Q: The target is the SseB protein N-terminal domain-containing protein from bacteria: MSNEANFDALVKETIANDGKSGDLTALDNLYGQVLALPTWHFIARGEFPDVRPYVASHPNYAEGKPMIRAFTDLDRLQRFVKENKLDDANGSHMVVSIPTESIIDYLEQFTSQGVHGIWFNSDTVSDGFFVPLTQLRTIKNRLLHIGWKQP

The starting minibinder is: ELEIIVSDPKKGTITIRFRGKDIPIPKNILNYPRGTRLEIKIGDRWIELLRPIDSDKIRIRVR

Here is the predicted structure of the unmutated complex.
Amino acid sequence: MSNEANFDALVKETIANDGKSGDLTALDNLYGQVLALPTWHFIARGEFPDVRPYVASHPNYAEGKPMIRAFTDLDRLQRFVKENKLDDANGSHMVVSIPTESIIDYLEQFTSQGVHGIWFNSDTVSDGFFVPLTQLRTIKNRLLHIGWKQP
Amino acid sequence: ELEIIVSDPKKGTITIRFRGKDIPIPKNILNYPRGTRLEIKIGDRWIELLRPIDSDKIRIRVR
Repeated sequence: MSNEANFDALVKETIANDGKSGDLTALDNLYGQVLALPTWHFIARGEFPDVRPYVASHPNYAEGKPMIRAFTDLDRLQRFVKENKLDDANGSHMVVSIPTESIIDYLEQFTSQGVHGIWFNSDTVSDGFFVPLTQLRTIKNRLLHIGWKQP
Repeated sequence: ELEIIVSDPKKGTITIRFRGKDIPIPKNILNYPRGTRLEIKIGDRWIELLRPIDSDKIRIRVR
């Protein structure tokens, strides 16, 4: 049995607790688990000499703002690549996996470049979740402050 | 079999050849945090470029 968090269940709990003022337990668990991952996975796009995380917009989500597409596991990423035809004619694609302990420092550089946030697990819309780039450091600091621990 | 080809010594460009596909190594891999892994799917295999935490050398393997 895998020790990996069930992000679909974490998202469902967050939705079920939506509108409950002052109770951040479900949201803290969702963000805590994503920050507890060893790496975050991104579809890598671009050509020599530069490769960058994939950024895309969806008109019906996040007000159509550009979002880095991130995935909590590689199976979801590969499904998204296939369904959105992001591989080449031979079925090849690229992935960049960045250690989570360094991710916020890395991603903060994109705040001024028109990228609104990170959309995790957009391989299925109902199972995905958003994090604005400007909130990443605040979320991490909150989880440290409250002593959040992976269950 | 994986081959490493130096395609332009002046630019420092290195190309990987695997299963008939030539893939230039992106220069900006060194701008990513240490521990970053760039993986390239070719058929049922992956070419992994790892930026190690404790070395300035990029590690390359097939998995």

All structures and binding effects here are computed predictions, not measurements.

What does Lys27Leu + Asn28Asp + Glu39Asp do to the binder?

A: It is expected to enhance affinity, and this mutant becomes the parent. In the binder's loop, Leu27 gives up lysine's contacts with target Pro49. Asp28 lies against target Phe48, Pro49 and Val51 and hydrogen-bonds to the backbone of Asp50 and Val51, trading away asparagine's bond to Pro49. Asp39 keeps the backbone pairing with target Val95. A carboxylate suits backbone NH groups, but no change is tested alone.

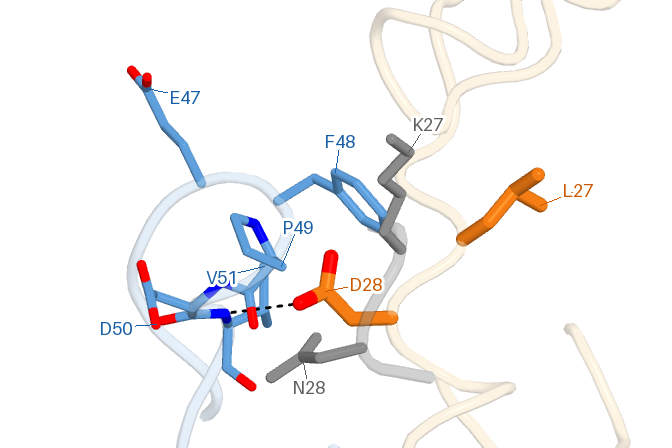
Asn28Asp and Lys27Leu beside target Glu47 to Val51, with old side chains gray, new ones orange and target residues blue. Dashes in these pictures mark polar contacts in a single prediction; the text goes by what most predictions agree on, which may be fewer bonds.

Q: What about Asp28Trp + Asp39Gln + Lys41Leu + Ile42Gln?

A: This mutant is far less likely to bind, by the model, and has no reliable placement. Tryptophan may be too bulky for Asp28's spot on the target loop, though Lys41Leu also alters a strand residue resting on target His93.

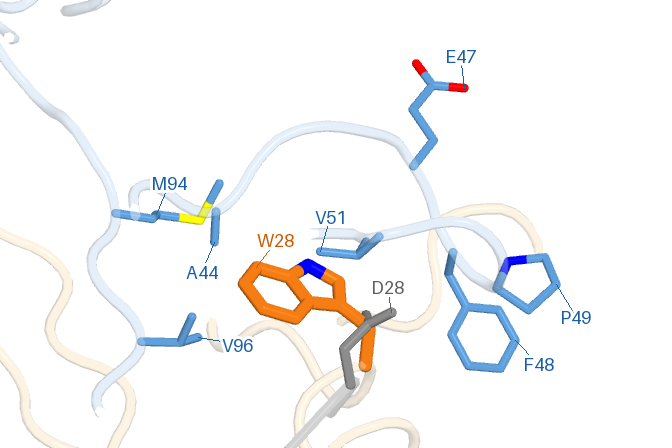
Asp28Trp with nearby target residues, including Phe48, Pro49 and Val51.

Q: And Val6Ala + Pro24Lys + Ile42Val + Leu49Val?

A: The combination is computed to be favorable and is carried forward. Binder position 42 only grazes target Ser92, before and after, and the other three strand positions make no lasting contact. The contacts do not explain the gain.

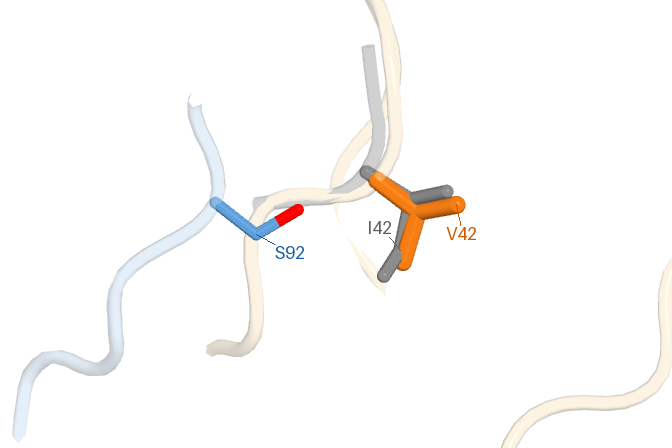
Ile42Val near target Ser92.

Q: How does Gly43Glu + Pro52Leu compare?

A: It is superior by the score and becomes the new parent. Neither binder loop position holds a contact with the target in either form, so any benefit is presumably indirect.

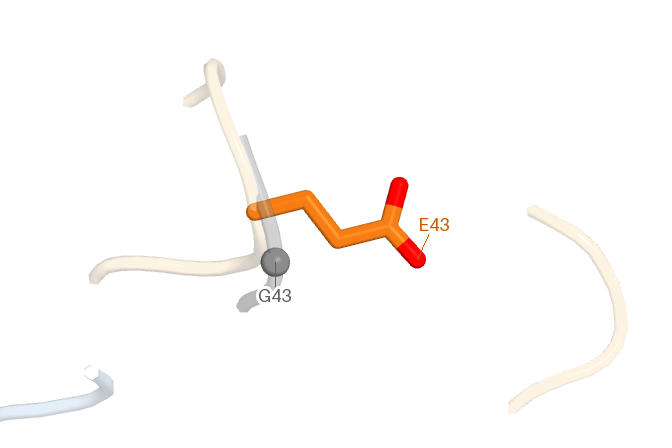
Gly43Glu, with no target residue close enough to draw.

Q: What follows from Lys11Arg + Tyr32Phe + Pro33Ile + Arg37Lys?

A: It is expected to reduce affinity sharply, so the parent stays. Binder Tyr32 hydrogen-bonds to the target's Val51 backbone and nestles against Val96, Ile98 and Tyr106. Phenylalanine, lacking the hydroxyl, keeps none of this. Ile33 loses proline's contact with target Ser102, and binder Asp28 loses its hydrogen bonds. The hydroxyl may anchor the whole loop, although it is not isolated here.

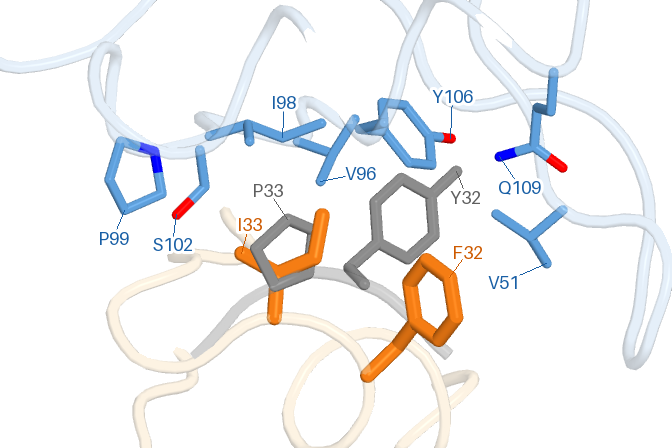
Tyr32Phe and Pro33Ile among target residues including Val51, Val96, Ile98 and Tyr106.

Q: What happens with Pro33Met + Arg37Lys + Lys41Arg?

A: The result is computed to be strongly unfavorable. Met33 reaches target Ile98 and Tyr106 but not Ser102, Arg41 drops the bond to target Ser92, and binder Asp28 again loses its hydrogen bonds. Proline's rigidity may hold the loop in shape. However, this mutant also shares Arg37Lys with the previous one, even if Lys37 still pairs with target Ser97.

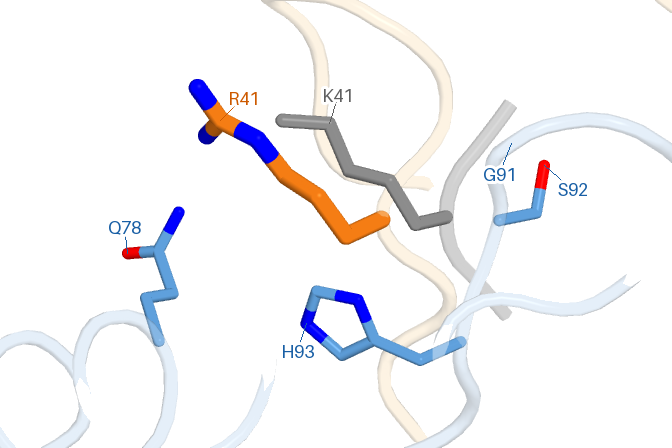
Lys41Arg near target Gln78, Gly91, Ser92 and His93.

Q: And Lys11Met + Tyr32Ser + Ile40Met + Lys41Arg?

A: It is inferior to the parent by the score. Met11 gains contact with target Pro49, while Met40 and Arg41 preserve the contacts with target Met94, Ser92 and His93. Ser32, however, merely brushes target Tyr106, and binder Asp28 loses part of its hold. Serine is probably too short to replace tyrosine's ring and distant hydroxyl.

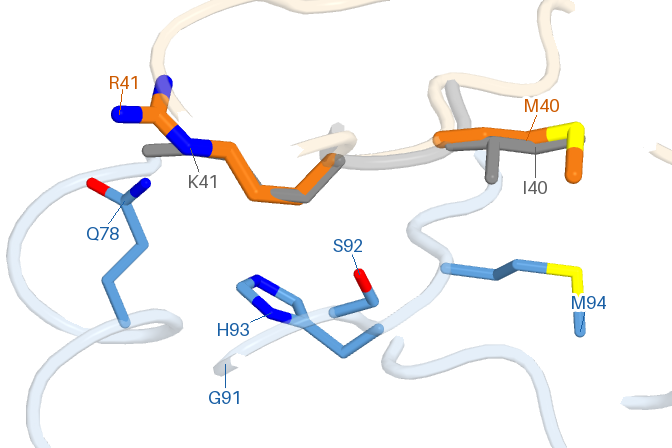
Lys41Arg and Ile40Met beside target Gln78 and Gly91 to Met94.

Q: How does Asp28His + Lys41Leu fare?

A: By the model, it is much less likely to bind. Leu41 keeps lysine's contacts and adds target Gln78. His28 still touches target Phe48 and Val51 but makes none of aspartate's hydrogen bonds, and binder Tyr32 loses its bond to Val51. That points to position 28 as the likelier cause.

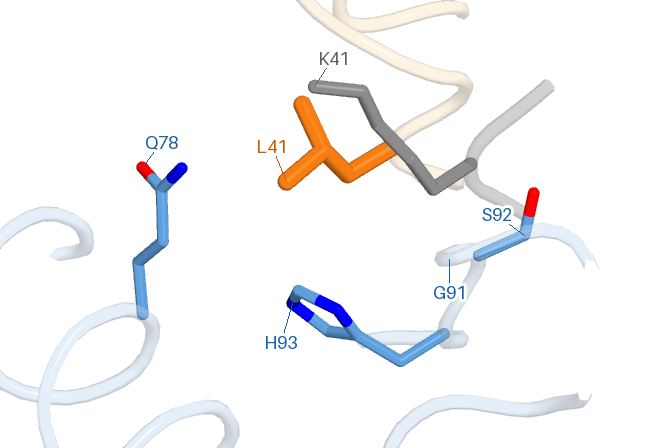
Lys41Leu near target Gln78, Ser92 and His93.

Q: What about Pro26Ser + Leu27Phe + Ile40Thr + Lys41Asn?

A: These changes are expected to reduce affinity. Binder Pro26 sits against target Val51 and Met94, whereas serine only skims Phe48 and Val51. Phe27 stays peripheral, and Thr40 and Asn41 retain the parent's contacts. Less nonpolar surface against the target's hydrophobic side chains is a plausible cost.

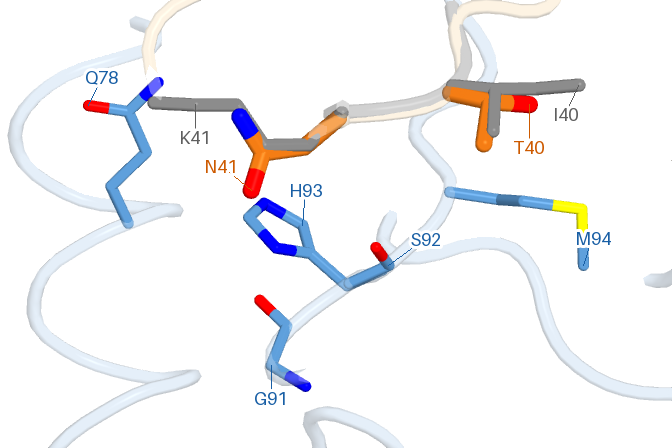
Lys41Asn and Ile40Thr near target Ser92, His93 and Met94.

Q: And Gly12Tyr + Thr36Tyr + Val42Thr + Trp46Met?

A: This set is computed to be highly unfavorable, and the model cannot settle on a complex. In the parent, Thr36 touches target Ile98, and Trp46 covers target Gln78, His93 and Val95. Losing that broad ring or adding bulk at 12 or 36 could each be responsible.

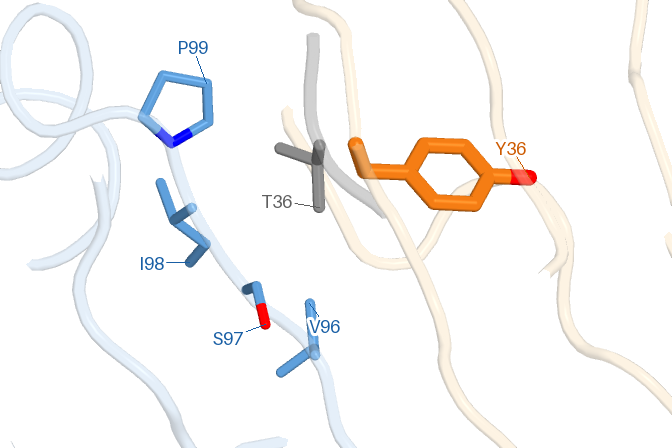
Thr36Tyr beside target Val96 to Pro99.

Q: What does Gly12Tyr + Pro26Glu do?

A: The score places it as far inferior. Tyr12, like glycine, hardly meets target Phe48. Glu26 leaves target Val51 and Met94 for Phe48, and binder Asp28 loses its hold on target Pro49 and Asp50. A charge probably suits this nonpolar patch poorly, though the tyrosine may contribute.

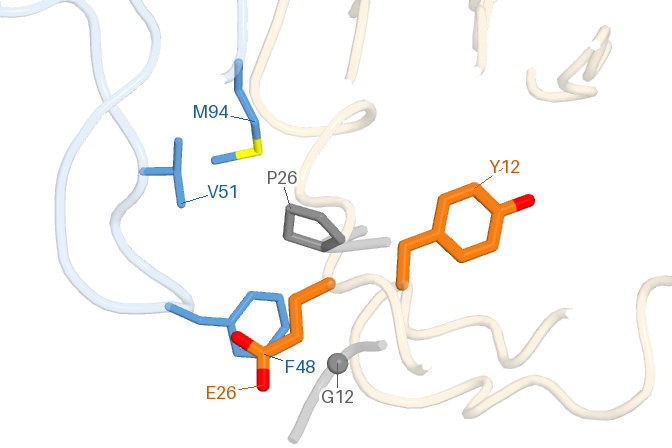
Pro26Glu and Gly12Tyr near target Phe48, Val51 and Met94.

Q: And Gly12Phe + Ile40Asn?

A: Binding is much less likely, by the model, with no dependable arrangement found. Asparagine replaces the hydrophobic side chain that meets target Met94, and phenylalanine adds bulk to the binder's second strand near target Phe48. Either could matter.

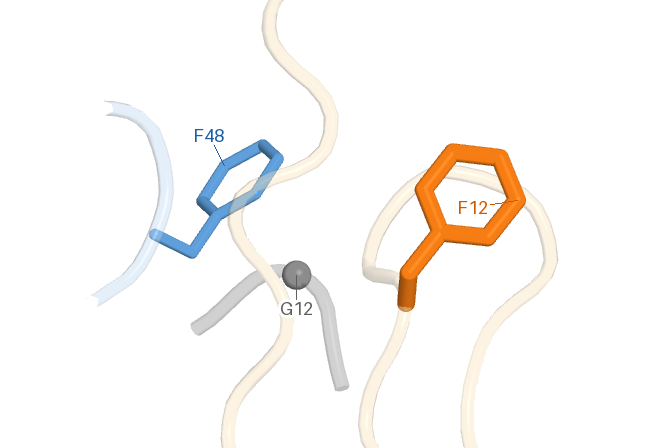
Gly12Phe near target Phe48, with the mutant overlaid on the parent's pose.

Q: What comes of Asp28Gln + Tyr32Ala + Asp39Leu + Ser55Pro?

A: A large reduction in affinity is expected, and the binder's position becomes uncertain. Both Asp28 and Tyr32, which hydrogen-bond to the target's Val51 backbone, are replaced. That seems a likelier cause than the changes at 39, which pairs through its backbone, or 55, outside the interface.

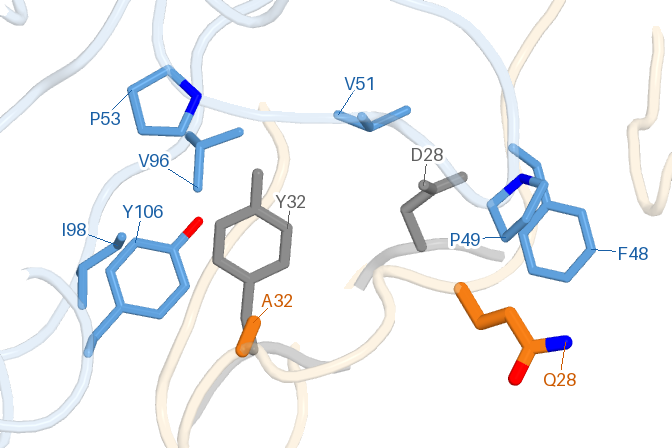
Asp28Gln and Tyr32Ala with target residues including Phe48, Val51, Val96 and Tyr106.

Q: How about Arg34Lys + Arg37Met + Leu38Phe?

A: It is computed to be very unfavorable. Lys34 stays marginal near target Pro99, and Met37 still pairs with target Ser97. Phe38 presses on target Phe48, Val51, Met94 and Val96, where leucine makes only light contact, but binder Pro26 loses Val51 and Met94. The ring may displace its neighbors, though the loss of Arg37 could also count.

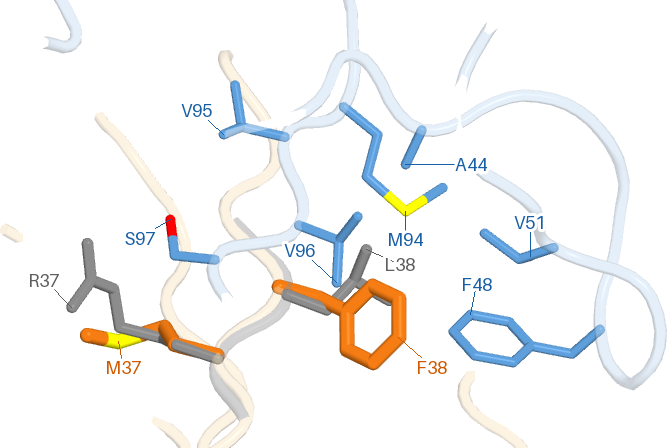
Leu38Phe and Arg37Met with target residues including Phe48, Val51 and Met94 to Ser97.

Q: And Tyr32Ile + Pro33Phe?

A: That pair is markedly inferior by the score. Of tyrosine's target partners, Ile32 keeps only Tyr106. Phe33 loses target Ile98, and binder Asp28's hydrogen bonds disappear. Hydrophobicity alone apparently cannot replace the shape and hydroxyl of the tyrosine-proline pair.

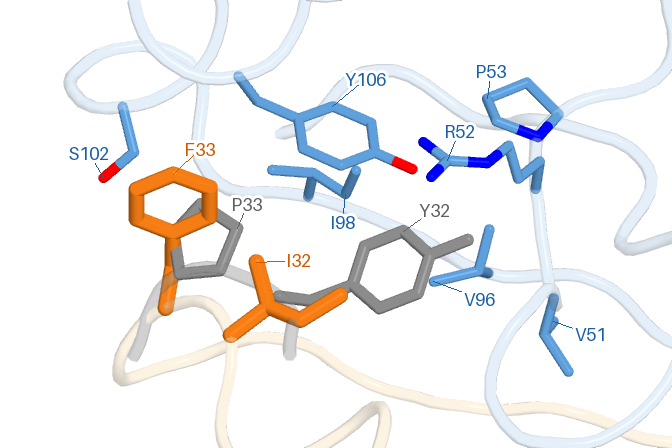
Tyr32Ile and Pro33Phe near target residues including Val51, Ile98, Ser102 and Tyr106.

Q: What is the effect of Gly12Ala + Leu27Phe?

A: It is expected to reduce affinity greatly. Both positions remain at the fringe of target Phe48, and binder Thr36 loses target Ile98, which hardly explains so large a drop. Every mutant replacing Gly12 fares much worse, so the binder's fold may need glycine there, though it is never changed alone.

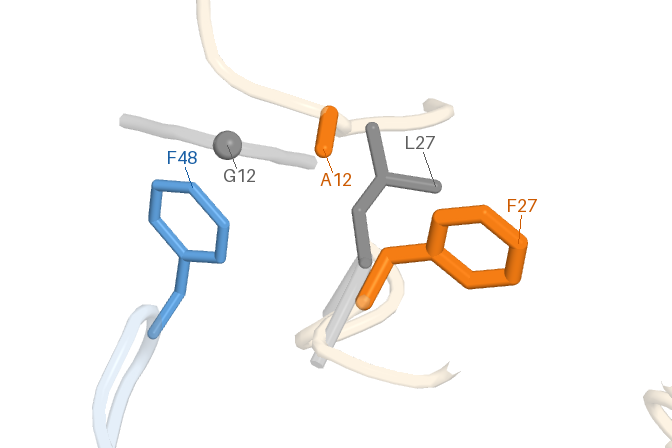
Leu27Phe and Gly12Ala near target Phe48.

Q: And Asp28Asn + Leu38Met?

A: The pair is computed to be about neutral, so the parent stays. Asn28 hydrogen-bonds to the backbone of target Pro49 and Val51 instead of Asp50 and Val51, and Met38 settles against target Val51 and Val96. Unless the two changes offset each other, position 28 seems to need a small hydrogen-bonding group more than a charge.

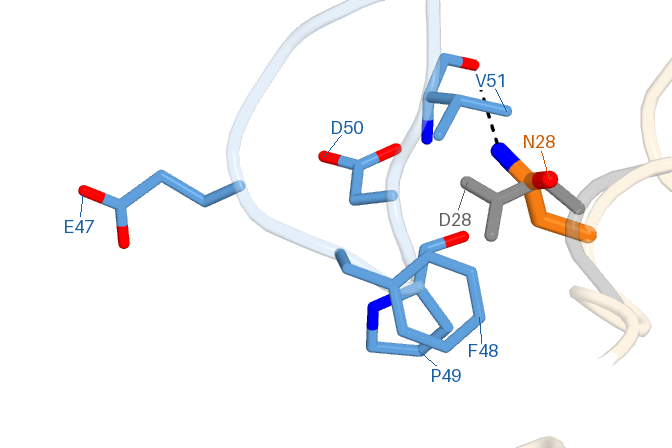
Asp28Asn beside target Glu47 to Val51.

Q: Which design is best overall?

A: The parent carrying Val6Ala + Pro24Lys + Lys27Leu + Asn28Asp + Glu39Asp + Ile42Val + Gly43Glu + Leu49Val + Pro52Leu. It is far superior to the start by the score, with a confidently predicted interface.

Its sequence is: ELEIIASDPKKGTITIRFRGKDIKIPLDILNYPRGTRLDIKVEDRWIEVLRLIDSDKIRIRVR

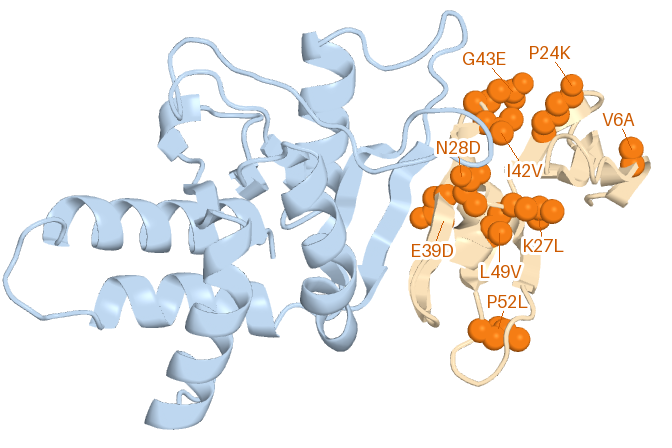
The final complex, with the target pale blue, the binder pale orange and side chains that differ from the start as orange spheres.

Q: What does this target want from a binder?

A: The predictions favor a strand whose backbone, at binder positions 37, 39 and 41, pairs with target Ser97, Val95 and His93. Beside it, Ile40 supplies a nonpolar side chain for target Met94, and Trp46 a broad ring for target Gln78, His93 and Val95.

They also favor a loop that grips the target's backbone around Val51, using aspartate or perhaps asparagine at 28 and tyrosine at 32. Compact, nonpolar Pro26 covers target Val51 and Met94, while Tyr32 and Pro33 meet target Ile98 and Tyr106.

The changes to avoid are larger residues at 28, replacements for Gly12, Tyr32 or Pro33, polar residues at 26 or 40, and possibly an aromatic ring at 38 or the loss of Arg37. Since every mutant combines changes, these preferences remain inferences.